User: The target is a YbaB/EbfC family nucleoid-associated protein from Nocardia.

Target sequence: MDQWKREGLLNANNGLRNQIEDLLDTFQRQQTRLAETYRQLEETRIRAESADRSVAATVDAGGVLTDLSLTPSALRKSPDELARAIVETVTQAAEHAREHQQKFVSPATEDLEEVADLSDLVPEVPDLRDIRTFLRGDRNPPQ

Starting binder sequence: GIAAVIALLAAVDRLSRRLLAFLLSRRGDRGSRRRVGILLRRFDELLSLARRYADVQFRVIEEEIEEEEEEE

Folding the sequences together gives this model.
């Protein structure tokens, strides 16, 4: 094989290697952000209080109730009044949790869209399998 | 080869997007959320393995090209 052909093949291989390394770095960053988003969502707690502060509710990122706190003044309400105050407070906390969740969704989805077109990644470099086949079938051995 | 690594990474990325969407849509099941979080960490390990595998493939091809150069 000509020396200039070998140098061209090495340059093409190094170019593709650099492109794949950049792609892997992008995936690594996206995976790290996804893992961090998951951790932050699992740790999220959103608290809300009723207007008279007799009821306090805490929900997770999905709006699921994780804690409920009642003061002695809450126990002076009728059962119906207390039930309505609890539902209202939990609903308020869940709405705040939904607003909080919106802050994570947009950045995460933007990063994930960057890797949609793999064919643009290697438009000018020959298939590395073709290089291997070319090297093996390049010449007849001298006998 | 390298094309297989790219396809695997695209599949992992697509699955990760689905899992995050599941977490954000939520049903309240802590067990399911914990399992998805564990799976996301496994994807980080998979990316590390894919990087090492790709590196080996490029080195093998580089060595094959250089061996042709050294043979006269």
């Amino acid at each position: 094989m000509d020396q200039w052909k070998r140098e061209g093949l090495l340059n093409a291989n190094n170019g593709l290697r650099n492109q794949i390394e950049d792609l892997l770095d992008t995936f690594q960053r996206q995976q790290t952000r996804l893992a961090e988003t998951y951790r932050q969502l699992e740790e999220t707690r959103i608290r809300a209080e009723s207007a008279d502060r007799s009821v306090a509710a805490t929900v997770d990122a999905g709006g699921v109730l994780t804690d409920l706190s009642l003061t002695p003044s809450a126990l002076r309400k009728s059962p119906d009044e207390l039930a309505r105050a609890i539902v209202e407070t939990v609903t308020q906390a869940a709405e705040h949790a939904r607003e909080h969740q919106q802050k994570f969704v947009s950045p995460a989805t933007e990063d994930l869209e960057e890797v949609a077109d793999l064919s643009d990644l290697v438009p000018e470099v020959p298939d590395l399998r073709d290089i291997r086949t070319f090297l093996r079938g390049d010449r007849n051995p001298p006998q | 080869g390298i094309a297989a690594v790219i396809a695997l990474l695209a599949a992992v990325d697509r699955l990760s997007r689905r899992l995050l969407a599941f977490l954000l849509s939520r049903r309240g099941d802590r067990g399911s959320r914990r399992r998805v979080g564990i799976l996301l960490r496994r994807f980080d390990e998979l990316l590390s393995l894919a990087r090492r595998y790709a590196d080996v493939q490029f080195r093998v091809i580089e060595e094959e090209i250089e061996e042709e150069e050294e043979e006269e």

Reply: All structures and binding effects discussed here come from computation, not from measurement.

User: What does G28S do, in the loop between the binder's two helices?

Reply: Predicted affinity increases, and G28S becomes the baseline. The glycine has no stable contact, while the serine grazes target G62. The pose also shifts: binder I2 and I6 lose contacts around target I20, L9 gains I20 and L23, and V12 reaches F27. Serine may restrain the loop, so the gain could owe more to repositioning than to its own contact.

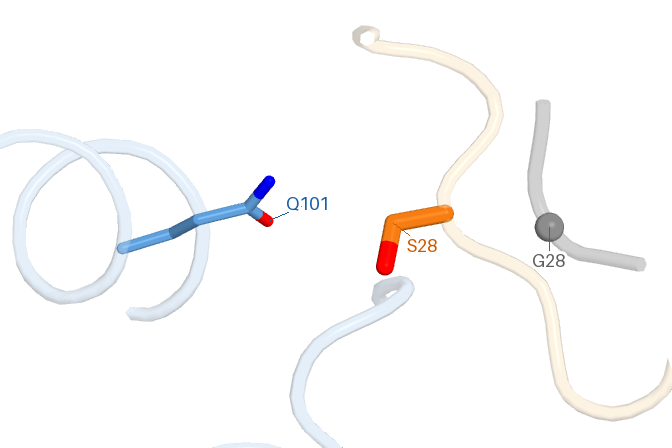
G28S near target Q101, with the old binder laid onto the new pose, the old side chain in gray, the new in orange and target residues in blue. The close-ups each come from a single predicted structure, whose polar contacts are dashed; only those that persist from model to model count as bonds in the text.

User: What about L9W/L47F, one in each helix?

Reply: The predicted effect is strongly negative, and the pair is dropped. In the baseline, L9 lies against target I20, L23 and L24, and L47 against target F27 and Q28. The mutant has no reliable pose. Aromatic rings may be too bulky for these leucine sites, but either mutation could be responsible.

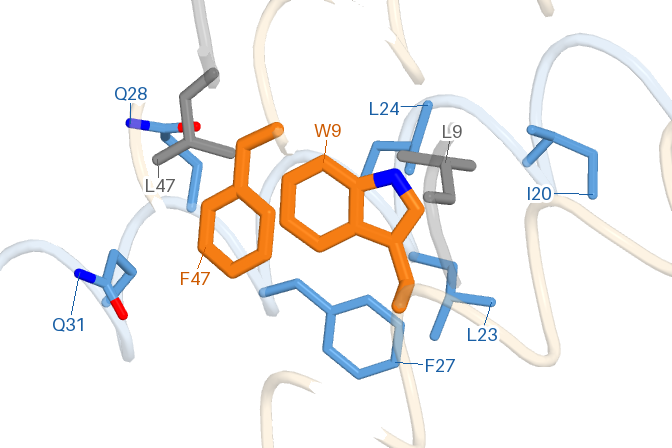
L9W/L47F with target I20, L23, L24, F27, Q28 and Q31.

User: How does A7G/L40E/F58V fare?

Reply: It underperforms badly in silico and is discarded, with no trustworthy pose to inspect. A7, in the first helix, only brushes target I131. In the second, L40 meets target L34, A35 and Y38, and F58 covers N13, L16, R17 and I20. Glycine tends to weaken a helix, glutamate puts charge on a nonpolar patch, and valine covers less than phenylalanine. Any of these could contribute.

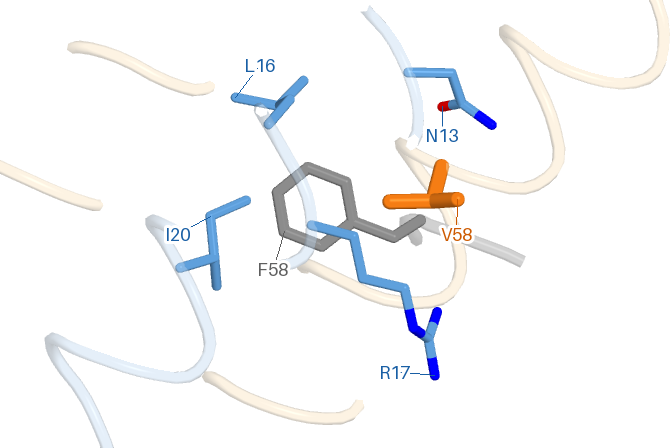
F58V with target N13, L16, R17 and I20.

User: And R26L/L47A/E69R?

Reply: Predicted affinity decreases sharply, so the baseline stays. Before mutation, loop residue R26 sits against the like-charged target R98, L47 contacts target F27 and Q28, and E69 forms a salt bridge with target R6. The mutant cannot be placed confidently. Both a larger and a smaller residue at 47 now accompany large losses, suggesting a size preference, though neither comes alone.

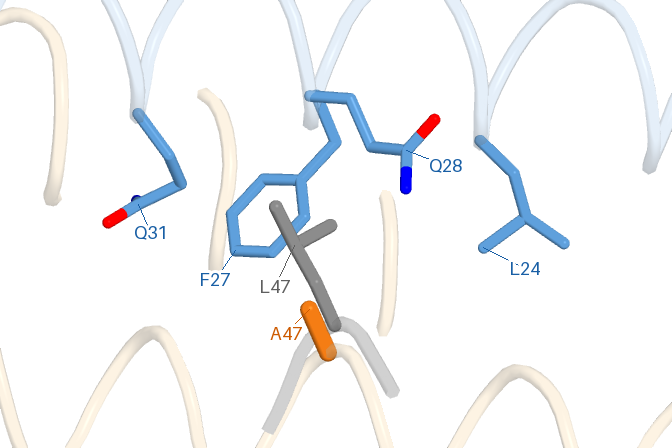
L47A with target L24, F27, Q28 and Q31.

User: What happens with R17Q in the first helix?

Reply: It is predicted to be neutral and is not kept. The arginine rests on target L112, which the glutamine only skims. With no salt bridge to lose, the charge seems dispensable here.

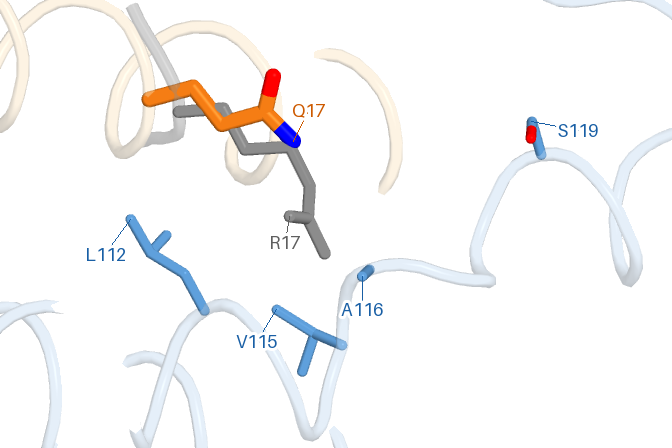
R17Q with target L112, V115, A116 and S119.

User: What does A11M/F58S do?

Reply: This pair is predicted to diminish binding greatly and is dropped. A11, in the first helix, has no lasting contact, whereas F58 spans the target helix from N13 to I20, which a small polar serine could hardly do. No dependable pose emerges. As in round 3, loss of the ring is the likely cause, without being isolated.

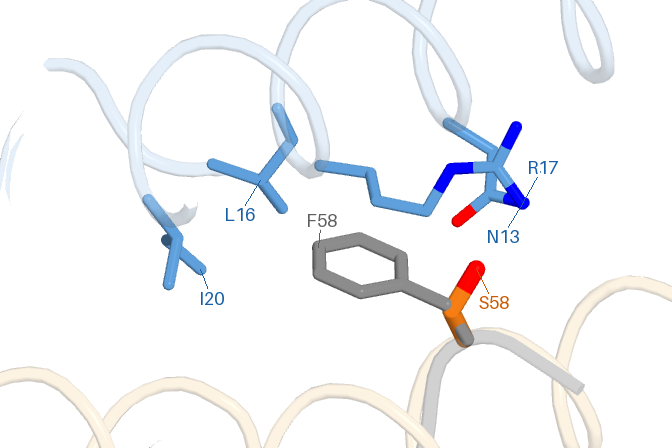
F58S with target N13, L16, R17 and I20.

User: How about L8M/V12L, both in the first helix?

Reply: The pair is predicted to boost binding and joins the baseline. Position 8 makes no consistent contact with either side chain, while position 12 stays on target F27. Binder F43 moves from target L34 to F27, and binder L23 gains T37. Leucine reaches farther than valine and suits a helix better, which may improve packing around F27, but methionine's share is unknown.

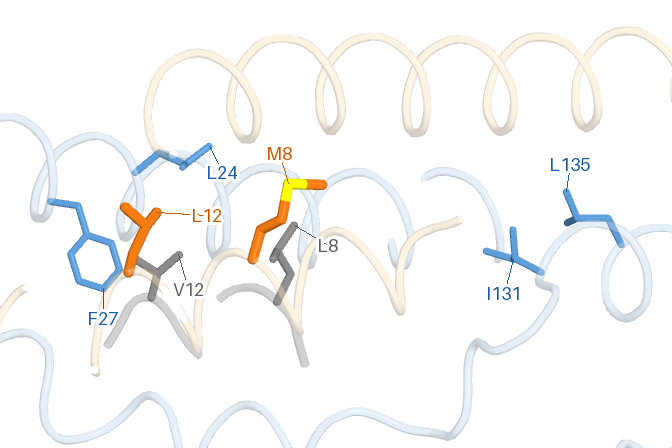
L8M/V12L with target L24, F27, I131 and L135.

User: What about R34V/E64Q/E69R in the second helix?

Reply: Predicted affinity is essentially unchanged, and the set is not adopted. Binder positions 34 and 64 stay clear of the target. E69R replaces the salt bridge to target R6 with like charges, though the side chains still touch. That bridge appears expendable, making E69R an unlikely sole cause of the loss in round 4.

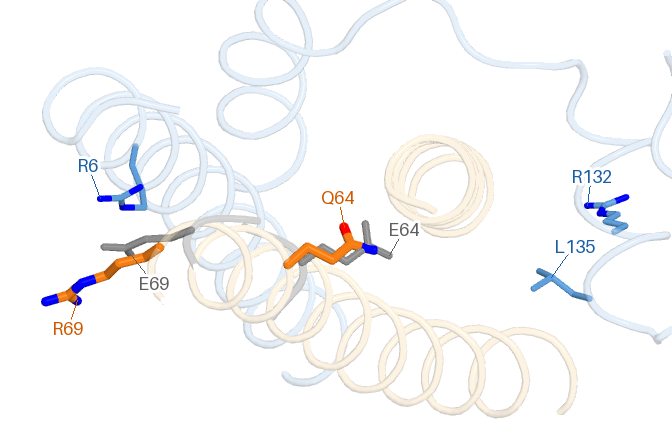
E64Q/E69R with target R6, R132 and L135.

User: And V36I/L40Y, in the same helix?

Reply: The predicted effect is negative, so the baseline holds. Position 36 contacts target Y38 either way. The new tyrosine keeps leucine's contacts with target L34, A35 and Y38 and adds a hydrogen bond to the L34 backbone. Elsewhere, binder D13 loses target L118, and binder R33 loses its salt bridge to D60. The ring may nudge the helices, but the contacts don't settle the cause.

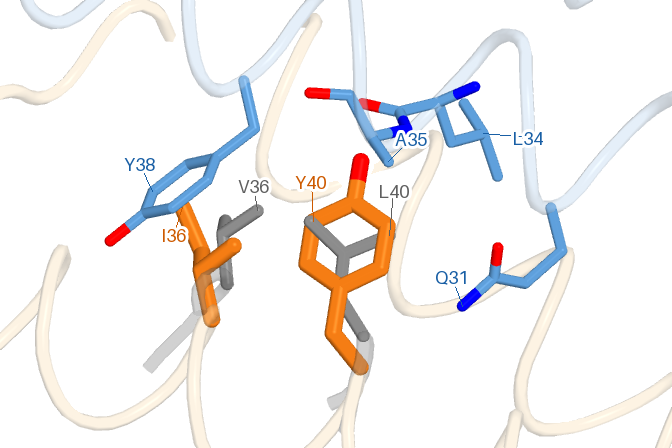
V36I/L40Y with target Q31, L34, A35 and Y38.

User: What does L20V do in the first helix?

Reply: It performs about as well as the baseline in silico and is left out. Leucine touches target A108, T109 and L112, while the shorter valine keeps only L112. Full coverage of this patch seems unnecessary.

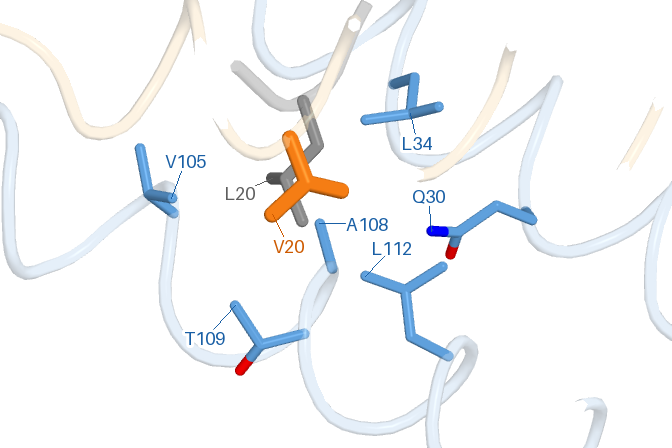
L20V with target Q30, L34, V105, A108, T109 and L112.

User: How does R26Y fare in the loop?

Reply: R26Y is predicted to be beneficial and is carried forward. Arginine sits near the positive charge of target R98, whereas tyrosine settles against target Y38, L41, E42, A61 and G62. Binder S28 gains a hydrogen bond to D60, and binder L24 a backbone hydrogen bond to Q101, although R33 gives up its salt bridges to target E42 and D60. Relieving repulsion and seating a ring on a partly nonpolar patch apparently outweigh that cost.

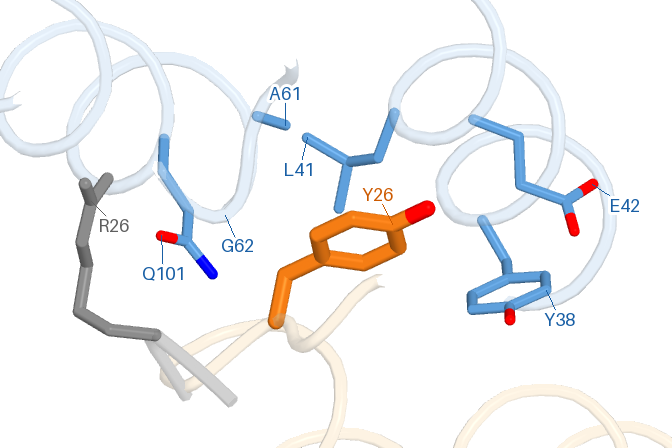
R26Y with target Y38, L41, E42, A61, G62 and Q101, the old binder laid onto the new pose.

User: What happens with R14P/L23F/R51A?

Reply: The set is predicted to be highly deleterious and is discarded. Position 14 makes no stable contact, but proline can disrupt the first helix. F23 keeps leucine's contacts, including target L34, Y38 and L41. In the second helix, A51 still touches target L24 but loses arginine's hydrogen bond to that backbone and its salt bridge to D25. The pose shifts, and binder Y26 leaves target Y38. No single mutation can be blamed.

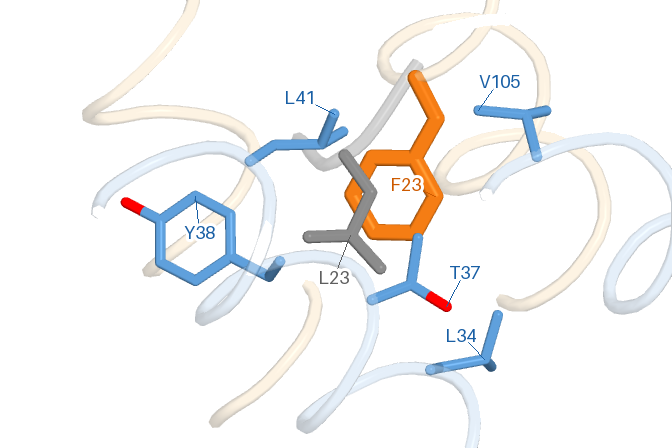
L23F with target L34, T37, Y38, L41 and V105.

User: And R33L/R51V, in the second helix?

Reply: Predicted affinity decreases steeply, and the baseline stands. R33 only grazes the target, while leucine lies against target Y38, L41 and E42. V51 retains contact with target L24 but loses the backbone hydrogen bond and the D25 salt bridge. Again the pose moves and binder Y26 leaves Y38. The shared loss of R51 suggests that it anchors the helix, though L33 may also compete with Y26 for space.

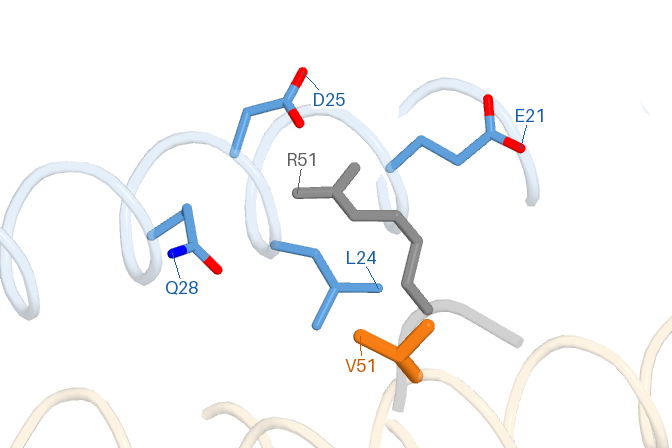
R51V with target E21, L24, D25 and Q28.

User: What about E72Q at the binder's C terminus?

Reply: The predicted effect is negligible, and it is not kept. Glutamate hydrogen-bonds to the backbone of target M1, which glutamine only brushes. A bond between chain ends, often mobile and wet, is probably worth little.

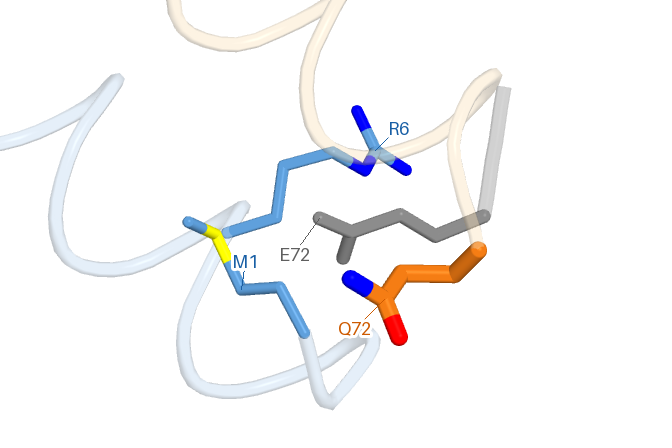
E72Q with target M1 and R6.

User: What does E69I do, near the end of the second helix?

Reply: It is predicted to be neutral, so E69 stays. In this baseline, glutamate simply rests against target R6. Isoleucine does the same and also reaches target M1. As in round 8, this position seems indifferent to charge.

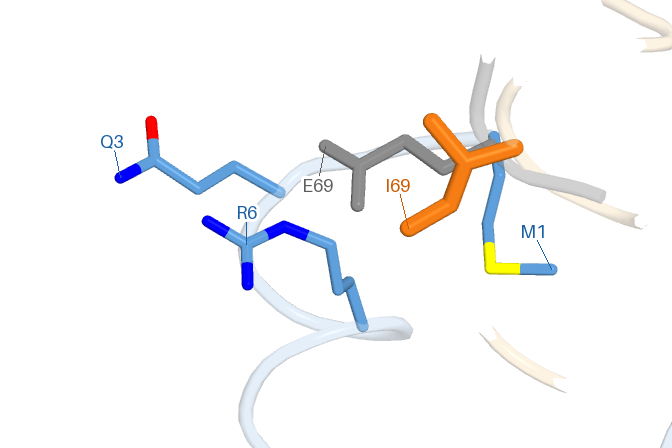
E69I with target M1, Q3 and R6.

User: How does L20V/L24Q/D55E fare?

Reply: Predicted affinity hardly moves, and the set is not adopted. In the first helix, V20 keeps target T109 and L112, and Q24 keeps both the V105 contact and the backbone hydrogen bond to Q101. In the second, E55 loses aspartate's salt bridge to target R17, but the like-charge contact between binder R59 and R17 also disappears. Those effects may cancel.

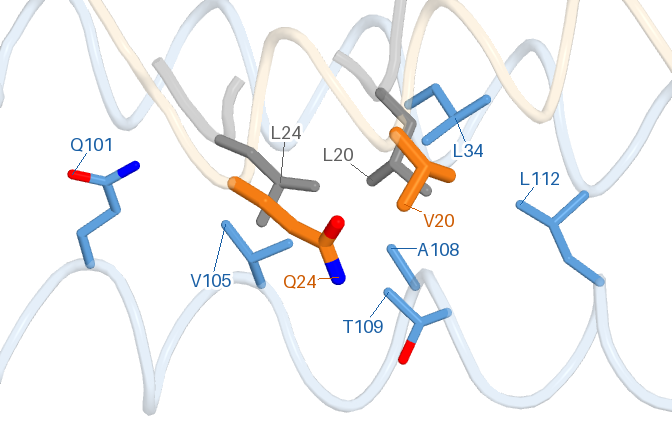
L20V/L24Q with target L34, Q101, V105, A108, T109 and L112.

User: What happens with L24R/V36I/G37E, on either side of the loop?

Reply: It outperforms the baseline in silico and replaces it. R24 preserves leucine's contacts with target Q101 and V105, and I36 stays on target Y38. Where glycine has no stable contact, E37 rests on Y38 and hydrogen-bonds to it, despite the like charge of target E42 nearby. Binder R33 and L40 also gain contact with Y38, and R33 regains its salt bridge to E42. Better enclosure of Y38 and a firmer helix are plausible reasons, but no mutation is isolated. V36I also appears in round 9, so it is not beneficial in every predicted combination.

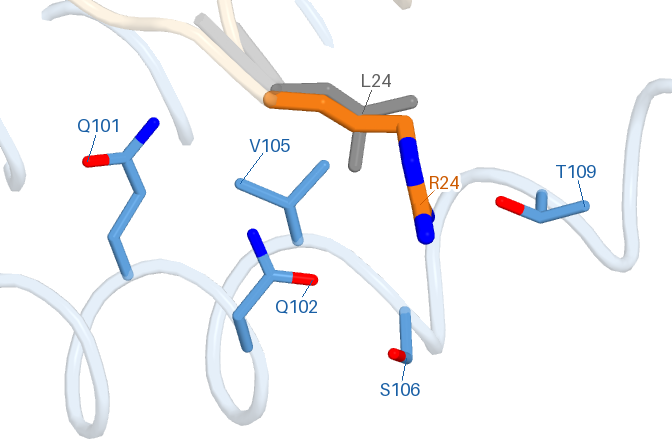
L24R with target Q101, Q102, V105, S106 and T109.

User: And D44E in the second helix?

Reply: The predicted effect is neutral, and D44 remains. Aspartate just reaches target Q31, and the longer glutamate lies against it. Extra contact between these polar side chains seems to add little.

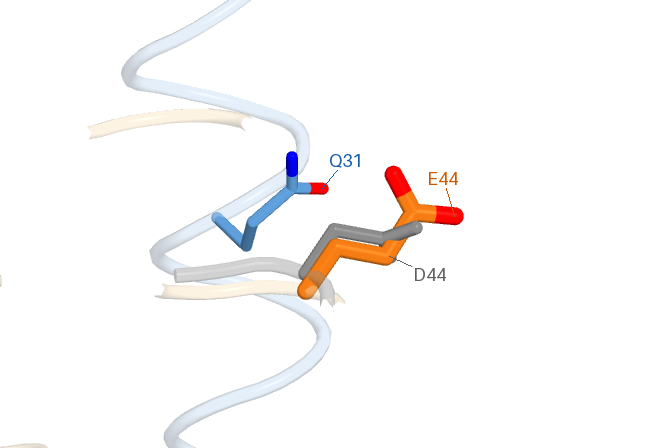
D44E with target Q31.

User: What about E72I at the C terminus?

Reply: Predicted affinity stays about level, and the baseline is unchanged. Both side chains touch target M1. With glutamine also tolerated, this position shows no clear preference.

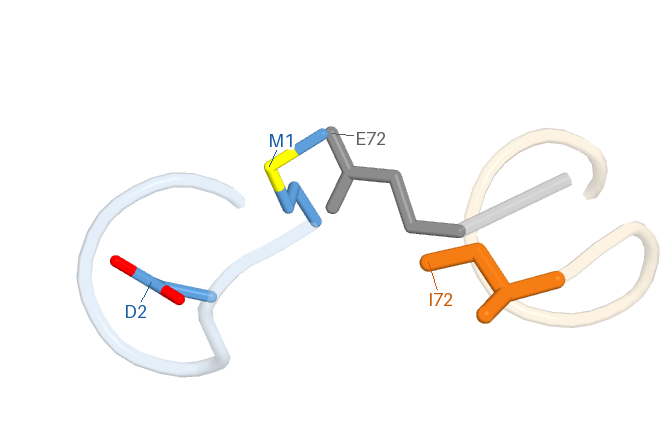
E72I with target M1 and D2.

User: Which design is best overall?

Reply: The round 17 design, carrying L8M/V12L/L24R/R26Y/G28S/V36I/G37E. It far outperforms the starting binder in silico, and its interface is predicted with confidence.

Final binder sequence: GIAAVIAMLAALDRLSRRLLAFLRSYRSDRGSRRRIEILLRRFDELLSLARRYADVQFRVIEEEIEEEEEEE

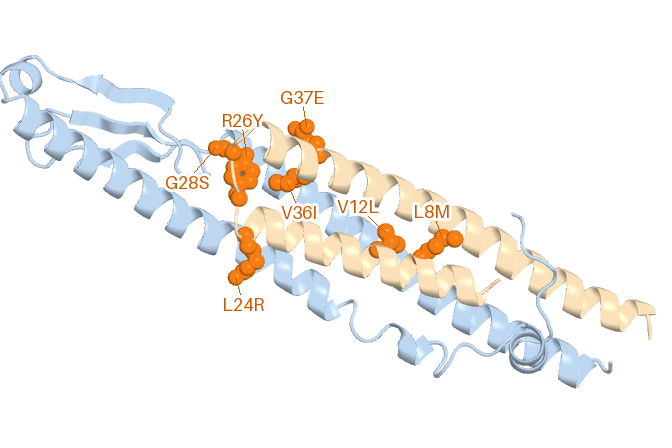
The final complex, with the target in pale blue, the binder in pale orange and side chains that differ from the start as orange spheres.

User: What does this target want from a binder?

Reply: The predictions favor two helices laying nonpolar side chains along the target's long helix. Binder L9, L12, F43 and L47 gather around target F27, L23 and L40 cover the region of target L34 and Y38, and F58 spans target L16, R17 and I20. Leucine looks suitable at 9, 40 and 47, and a large ring at 58, although the evidence comes from combined mutations.

In the loop, the clearest predicted gains come from serine at 28 and tyrosine at 26, the latter lying against target Y38 and L41. I36 and E37 around Y38 belong to another favored combination. Among charged residues, R51 looks most worth keeping, since it engages both target D25 and the L24 backbone. Binder positions 17, 20, 24, 44, 69 and 72 tolerate the substitutions tried.

The predictions caution against resizing the central leucines, adding charge at 40, shrinking F58, removing R51 or putting proline inside a helix. Extra contacts with the target's N terminus bring no predicted gain.